Side-chain swaps in a minibinder for a bacterial LAGLIDADG homing endonuclease

The target is a bacterial homing endonuclease LAGLIDADG domain-containing protein.

Target sequence: MKSCIVYLMVLVKYRTIPREGFPIKNIEAAYIAGFFDGDGSVRLQLQPRENSKLGFRIRTIISFAQKTDHASELSWIRKVLGIGYIYARNDNMTELKIEGFDQVERILKVLEPYVLFKKRQVQLVLRALEVIKHKKGDILTIAKISDEISKINYVTITKKYTAKAVEKFLSEKT

Starting binder sequence: DEEETREAIRRAQEAVESGTKDEELIEEISNALEDLDLYLVFYAFRQAVAEGGPTEEFEEAVQ

Co-folded model of the target and the binder:
Amino acid sequence: MKSCIVYLMVLVKYRTIPREGFPIKNIEAAYIAGFFDGDGSVRLQLQPRENSKLGFRIRTIISFAQKTDHASELSWIRKVLGIGYIYARNDNMTELKIEGFDQVERILKVLEPYVLFKKRQVQLVLRALEVIKHKKGDILTIAKISDEISKINYVTITKKYTAKAVEKFLSEKT
Amino acid sequence: DEEETREAIRRAQEAVESGTKDEELIEEISNALEDLDLYLVFYAFRQAVAEGGPTEEFEEAVQ
């Protein structure tokens, strides 16, 4: 008969965050944050979940994406961060994905000082992670933060920044 | 809880060994691993299914 100590040792083994032992240098964090500003995203999602007390599964996700034939350097980012999995999509894009509340929080805290264009999205997810850590049952607050992030990510993804730059340039000439 | 852990790992092993590309099954197994906080196995599983079969990282994670 297996003892409780053996079972607890098995649980600790399986729950350890992979590659957390790698130190991340400031210059590496700054470079990856620059890449995150261009081709990365952070998301907070709520998914319906019938068999849970909350009625929803909450997810935090960091993604770095590149066209598959240009995606070889995602392996370097994964190695430096010490976490994530690389997945080739059906649309000729490859992603490095990081999931889990503690895992996402750790990486965002490393990158946040250097992120510029997407700093608000990062700060909102970090705020949501604090709510999740202390008040996971406060699903309304989490949903409001999720809605705000979705609005920002939609605007960030669209061509509106190109048109906005032209509009700004034209307005400044008058 | 111990039985749920063993079952989630067994499902992950079976899915990896079969080389499945069934996204619904992969998501179901991923959710079970995440719900049990089994992130060592979760990342190894996601990487192994993305590569189409067992990896050294996955085999080490489930031992």

All structures here are computed, and calculation rather than experiment decides whether a swap strengthens binding, weakens it or leaves it alone.

1. How does the starting binder, the first reference, respond to E to G at position 27, D to N at 35 and Y to F at 43? The mutant is strongly disfavored by the calculation. In the reference, E27 forms a salt bridge with target R59, D35 pairs with target R49 and R57, and Y43 hydrogen-bonds to the backbone of target E99. The swaps remove the charges and the hydroxyl suited to these jobs, and no reliable binding mode emerges, though which loss matters most is unknown.

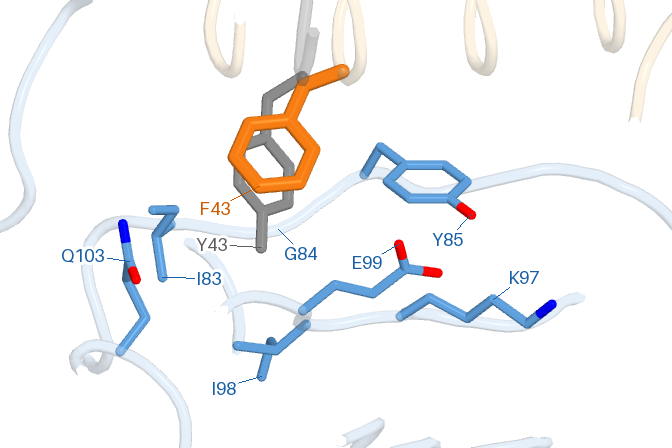
Y to F at binder position 43, with the old side chain gray, the new one orange and target residues, including Y85, I98 and E99, blue. In every panel, a dashed line is a polar contact in that particular model; the description keeps to bonds found in a majority of the models.

2. What does L to F at position 38 do? It gives a better predicted binder, which becomes the reference. The leucine in this loop rests only against target Y14, whereas phenylalanine also reaches target L11 and R15. The broader ring probably covers this patch more fully. Binder T5 also gains packing and a hydrogen bond with target Y7, while binder Q63 gives up its backbone bond to target Y14.

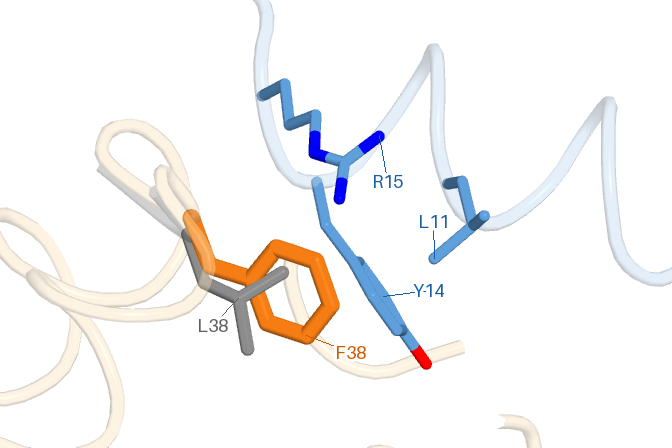
L to F at binder position 38, beside target L11, Y14 and R15.

3. How does a mutant with D to W at position 1, T to V at 5 and R to M at 46 compare? It underperforms badly in silico. Reference D1 and T5 hydrogen-bond to target Y7, and R46 in helix 3 lies against target Y85. Valine has threonine's shape without its hydroxyl, so that lost bond may contribute, but the model cannot place this mutant with any certainty.

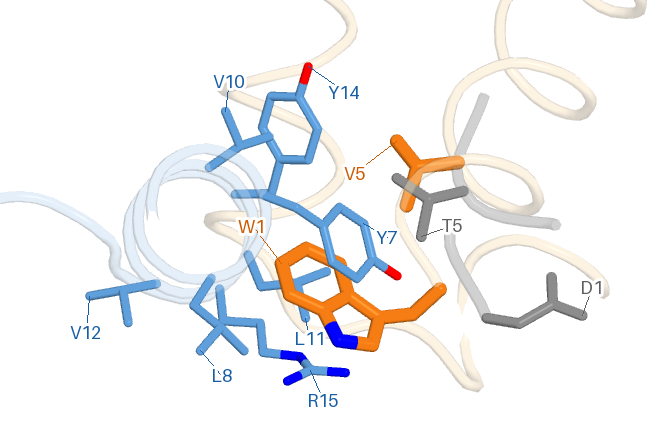
T to V at binder position 5 and D to W at 1, overlaid on the reference pose near target Y7, L11 and Y14.

4. What follows from E to L at position 2, E to D at 27 and D to E at 37? The predicted effect is strongly negative. In the reference, E2 leans on target Y7, E27 only grazes target Q47 and R59, and loop residue D37 sits against target R15. The acid swaps preserve charge but alter reach, which may matter. With no dependable complex to inspect, the cause stays open.

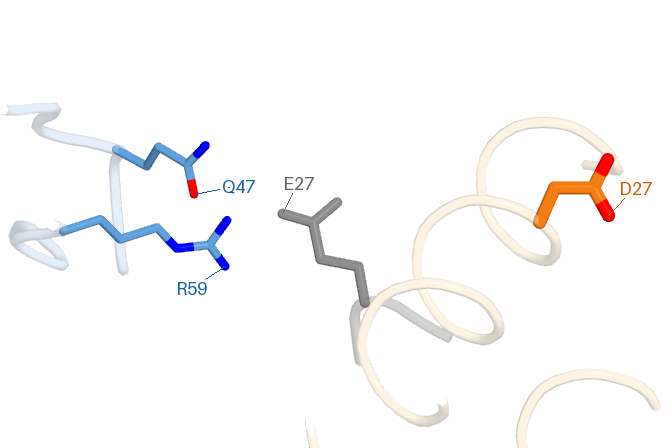
E to D at binder position 27, overlaid on the reference pose near target Q47 and R59.

5. What comes of L to Y at position 36, F to G at 42 and E to D at 60? This mutant is much less likely to bind, by the model, and has no clear docked position. Reference L36 and E60 make backbone hydrogen bonds to target R15 and K13, respectively, while F42 packs against target Y85 and E99. Glycine removes that ring and tends to loosen helices, making it a plausible but unproven culprit.

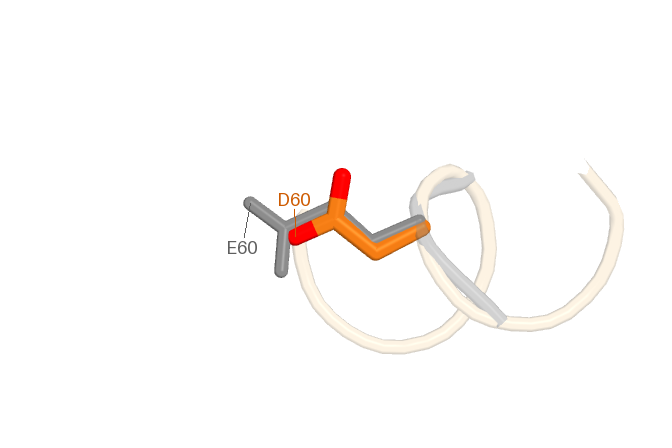
E to D at binder position 60, overlaid on the reference pose, with no target residue near enough to draw.

6. How do E to K at position 34, Y to W at 39 and R to Y at 46 fare together? They yield a far poorer predicted binder, whose placement is uncertain. Reference E34 lies near the like-charged target E99, so lysine looks reasonable there. However, Y39 fits against target I17, G100 and Q103, where tryptophan may be too bulky, and R46 against target Y85. Any benefit at position 34 is hidden.

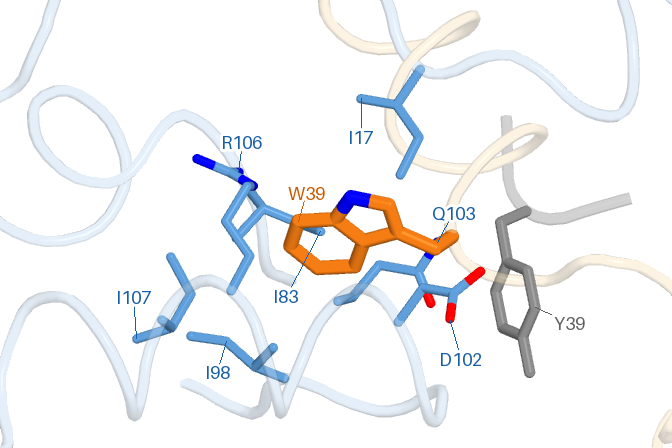
Y to W at binder position 39, overlaid on the reference pose near target I17, I98 and Q103.

7. What about Y to Q at position 39, F to M at 42 and Q to I at 47? The calculation heavily disfavors the combination and settles on no trustworthy pose. Helix 3 loses the rings that meet target I17 and Y85, and isoleucine cannot reproduce the hydrogen bond from binder Q47 to the backbone of target I86. The swaps probably erode packing and polar anchoring together.

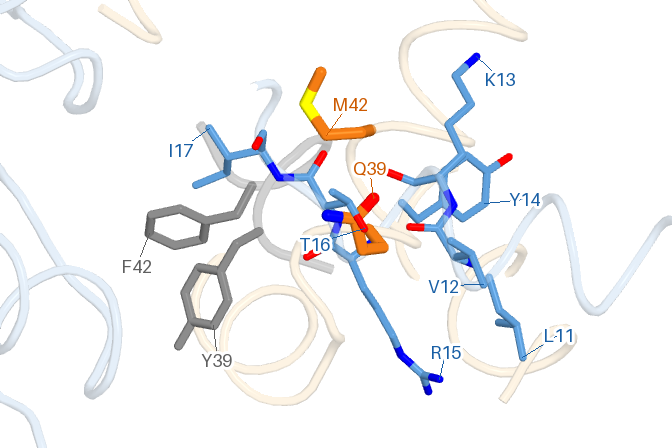
Y to Q at binder position 39 and F to M at 42, overlaid on the reference pose with target L11 through I17 drawn.

8. What happens with D to Y at position 37 alone? The mutant falls far below the reference in silico, with no credible complex. Binder D37 packs against target R15, and this swap by itself shows that the position is sensitive. A small acid may suit both the neighboring arginine and the shape of the loop better than a large neutral ring does.

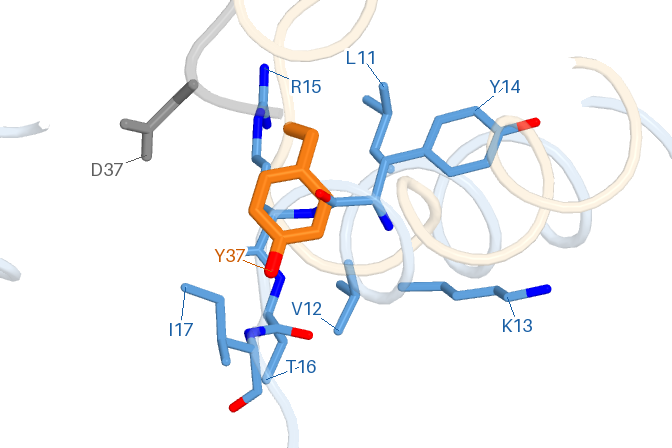
D to Y at binder position 37, overlaid on the reference pose near target Y14, R15 and T16.

9. Where do N to E at position 31, A to P at 50 and V to L at 62 leave the design? Predicted binding drops sharply, and the pose becomes unreliable. Reference N31 touches target R57 and hydrogen-bonds to target R59, A50 rests on target Y87, and V62 makes a backbone bond to target Y14. Proline lacks the amide hydrogen a helix uses and could distort helix 3, although it is not tested separately.

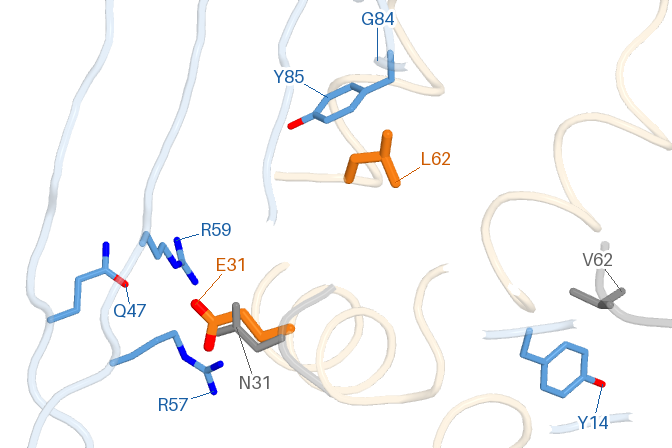
N to E at binder position 31 and V to L at 62, overlaid on the reference pose near target Y14, R57 and R59.

10. What is the result of E to Q at position 34, L to R at 40 and E to D at 51? The mutant outperforms the reference in silico and replaces it, carrying all three swaps forward. Q34 no longer sets a negative charge beside target E99. R40 keeps leucine's backbone bond to target Y14 and its packing on target K13, Y14 and P18, and adds target T16 and I17, despite the like charge of K13. Position 51 makes no lasting contact either way. Elsewhere, binder Q47 gains packing on target Y85, and binder N31 loses its bond to target R59. Charge relief and wider packing may both help, but neither is isolated.

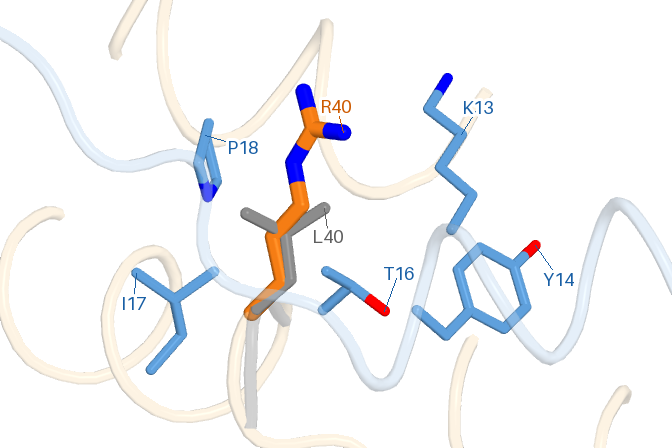
L to R at binder position 40, beside target K13, Y14, T16, I17 and P18.

11. How does the new reference take F to L at position 38, R to D at 40 and F to L at 42? The predicted effect is large and negative. The binder shifts, and none of these positions holds a stable contact, leaving behind their packing on target Y14, P18 and Y85. Aspartate might seem a good partner for target K13, but it is probably too short and polar to pack as leucine or arginine can.

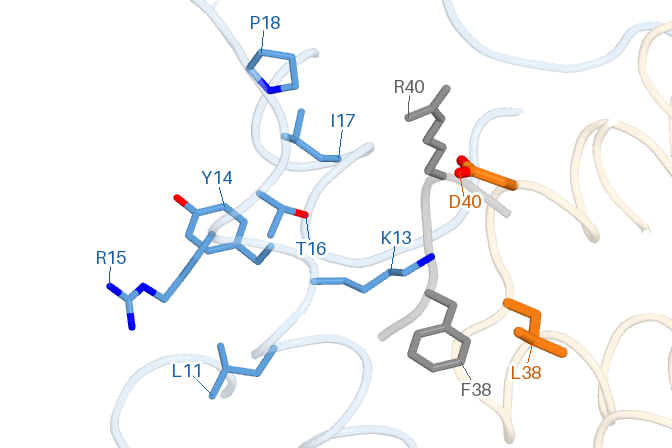
R to D at binder position 40 and F to L at 38, with target L11, K13, Y14 and P18.

12. What do D to N at position 35, A to M at 50 and E to H at 57 bring? The result is a much poorer predicted binder without a well-defined pose. The swaps remove the acids that pair with target R49, R57 and R78, and put a longer side chain where alanine meets target Y87. Lost charge pairing is a likely contributor, and crowding is possible too.

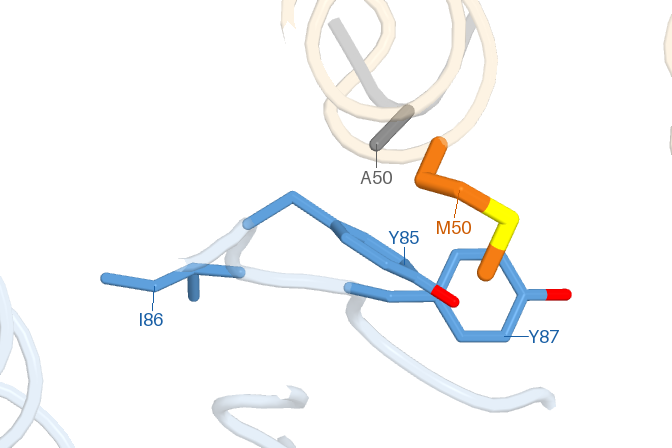
A to M at binder position 50, overlaid on the reference pose near target Y85, I86 and Y87.

13. What is the effect of E to P at position 2? Predicted binding is essentially unchanged, so the reference keeps its glutamate. Proline packs on target Y7 as glutamate does, and binder N31 regains its hydrogen bond to target R59. This contact apparently needs no charge, and proline is often tolerated at the very start of a helix.

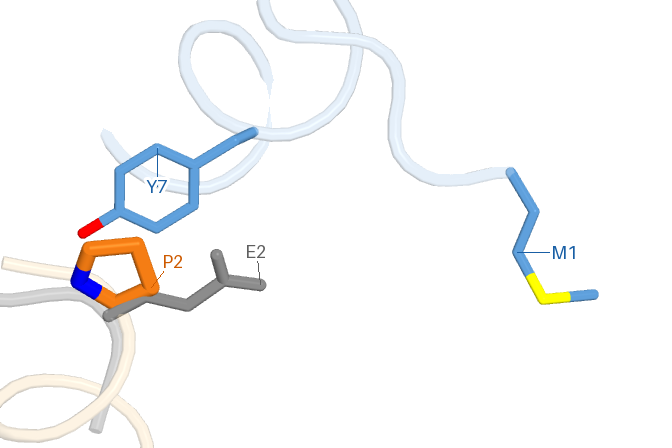
E to P at binder position 2, beside target M1 and Y7.

14. How does the model rate F to V at position 38, Q to W at 47 and Q to D at 63? It finds binding far less likely and offers no firm placement. Valine probably cannot span target L11, Y14 and R15 as phenylalanine does, and tryptophan may not fit where glutamine bonds to target I86. Binder Q63 bonds to target K13 through the backbone, so that swap is harder to interpret.

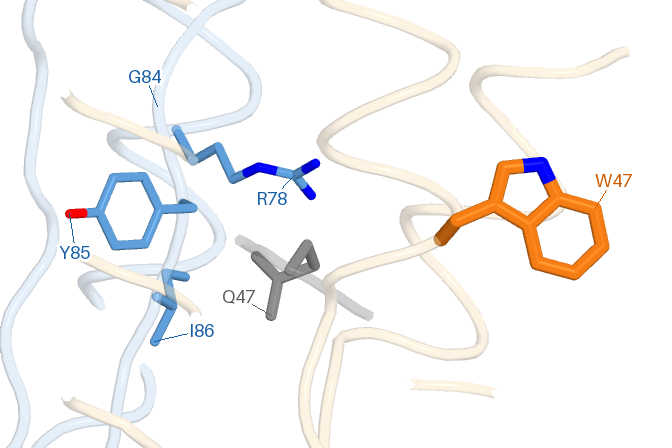
Q to W at binder position 47, overlaid on the reference pose near target R78, Y85 and I86.

15. What of N to Q at position 31, R to K at 40 and Q to R at 47? The set is sharply disfavored by the calculation, which yields no convincing complex. Glutamine lengthens the side chain facing target R57, lysine keeps the charge near target K13 without arginine's flat tip, and arginine replaces the amide that bonds to target I86. These fairly mild changes offer no obvious single explanation.

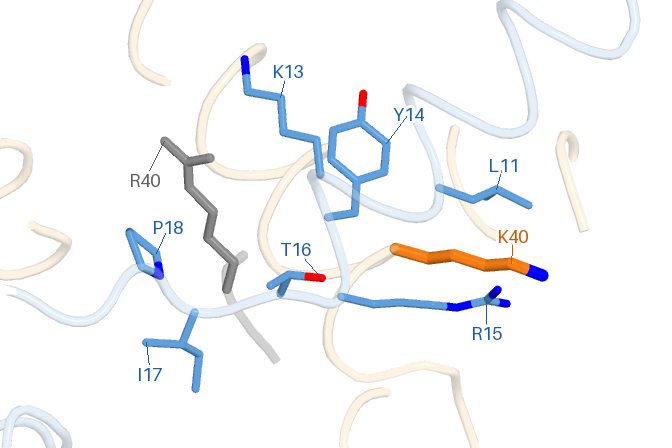
R to K at binder position 40, overlaid on the reference pose near target K13, Y14 and P18.

16. How do N to E at position 31, Y to L at 39 and Q to L at 47 work out? They underperform by a wide margin in silico. E31 forms salt bridges with target R49 and R57, but the binder moves, and neither leucine keeps a consistent contact. Binder E27 loses its pairing with target R59, binder D35 with target R49, and binder R40 leaves target Y14. The new charge pairs apparently cannot make up for these losses.

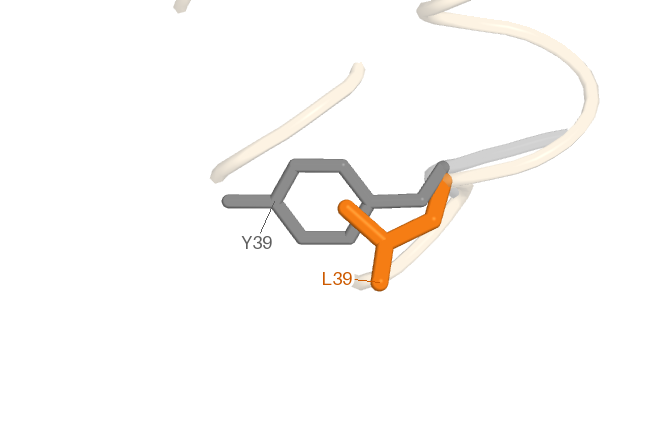
Y to L at binder position 39, with the old binder overlaid on the new pose and no target residue near enough to draw.

17. What results from D to Y at position 35, D to E at 37 and Q to M at 63? Binding becomes much less likely, by the model, and the arrangement is unresolved. Tyrosine cannot replace the salt bridges from binder D35 to target R49 and R57. Glutamate lengthens the acid beside target R15, as in mutant 4, and methionine alters the tail near target K13. Their separate effects are unknown.

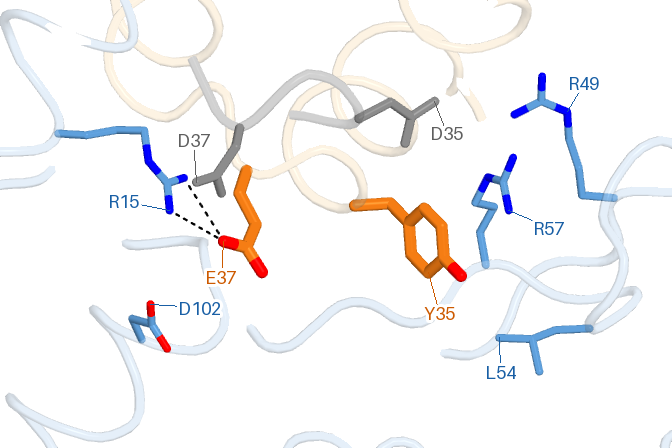
D to Y at binder position 35 and D to E at 37, with target R15, R49 and R57.

18. What does E to S at position 57 do by itself? The predicted effect is steeply negative, leaving no secure pose. Binder E57, in helix 4, forms a salt bridge with target R78, and serine has neither its charge nor its reach. Since nothing else is swapped, this pairing appears to be an important anchor.

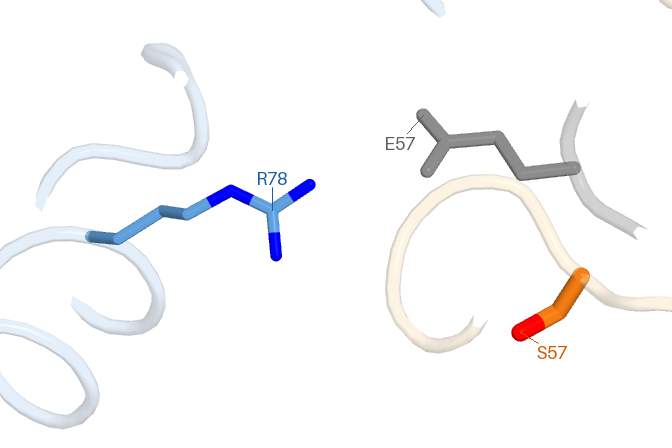
E to S at binder position 57, overlaid on the reference pose near target R78.

19. How does a mutant with Y to G at position 43, A to H at 50 and E to A at 60 do? It is a considerably poorer predicted binder. Y43 packs on target I17, I83, G84, Y85 and I98 and bonds to the backbone of target E99, whereas glycine merely brushes Y85. H50 meets target I86 instead of Y87, and A60 loses the backbone bond to target K13. A new salt bridge from binder D37 to target K136 does not compensate, probably because so much packing is gone.

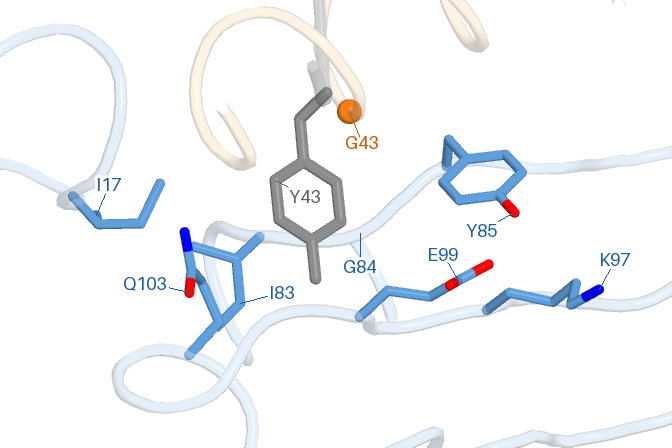
Y to G at binder position 43, with target I17, I83, Y85 and E99.

The best design overall is mutant 10, a far better predicted binder than the start, with a confidently modelled interface. It carries L to F at position 38, E to Q at 34, L to R at 40 and E to D at 51.

Final binder sequence: DEEETREAIRRAQEAVESGTKDEELIEEISNALQDLDFYRVFYAFRQAVADGGPTEEFEEAVQ

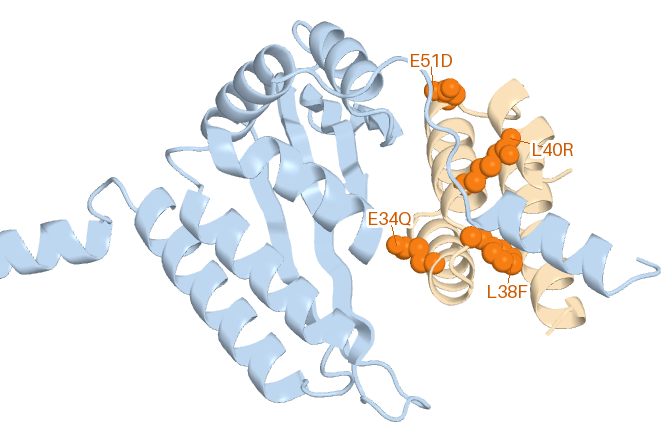
The final complex, with the target pale blue, the binder pale orange and side chains that differ from the start shown as orange spheres.

The predictions favor a binder whose loop and helix 3 wrap around target Y14 and extend along the strand holding target Y85. At binder position 38, phenylalanine is preferred to leucine. Position 40 appears to need a side chain long enough to pack, with arginine in the best design. Aromatic Y39, F42 and Y43 and the hydrogen-bonding Q47 complete this face, though they are only tested in combinations.

Around that core, the model favors binder acids facing target arginines: E57 with R78 and D37 beside R15, both supported by single swaps, and less directly D35 with R49 and R57, and E27 with R59. Neutral glutamine at binder position 34 may help near target E99, and position 2 accepts proline. The predictions argue against stripping those acids, shrinking the aromatic side chains, placing a bulky ring at position 37, or trading established packing for a new salt bridge.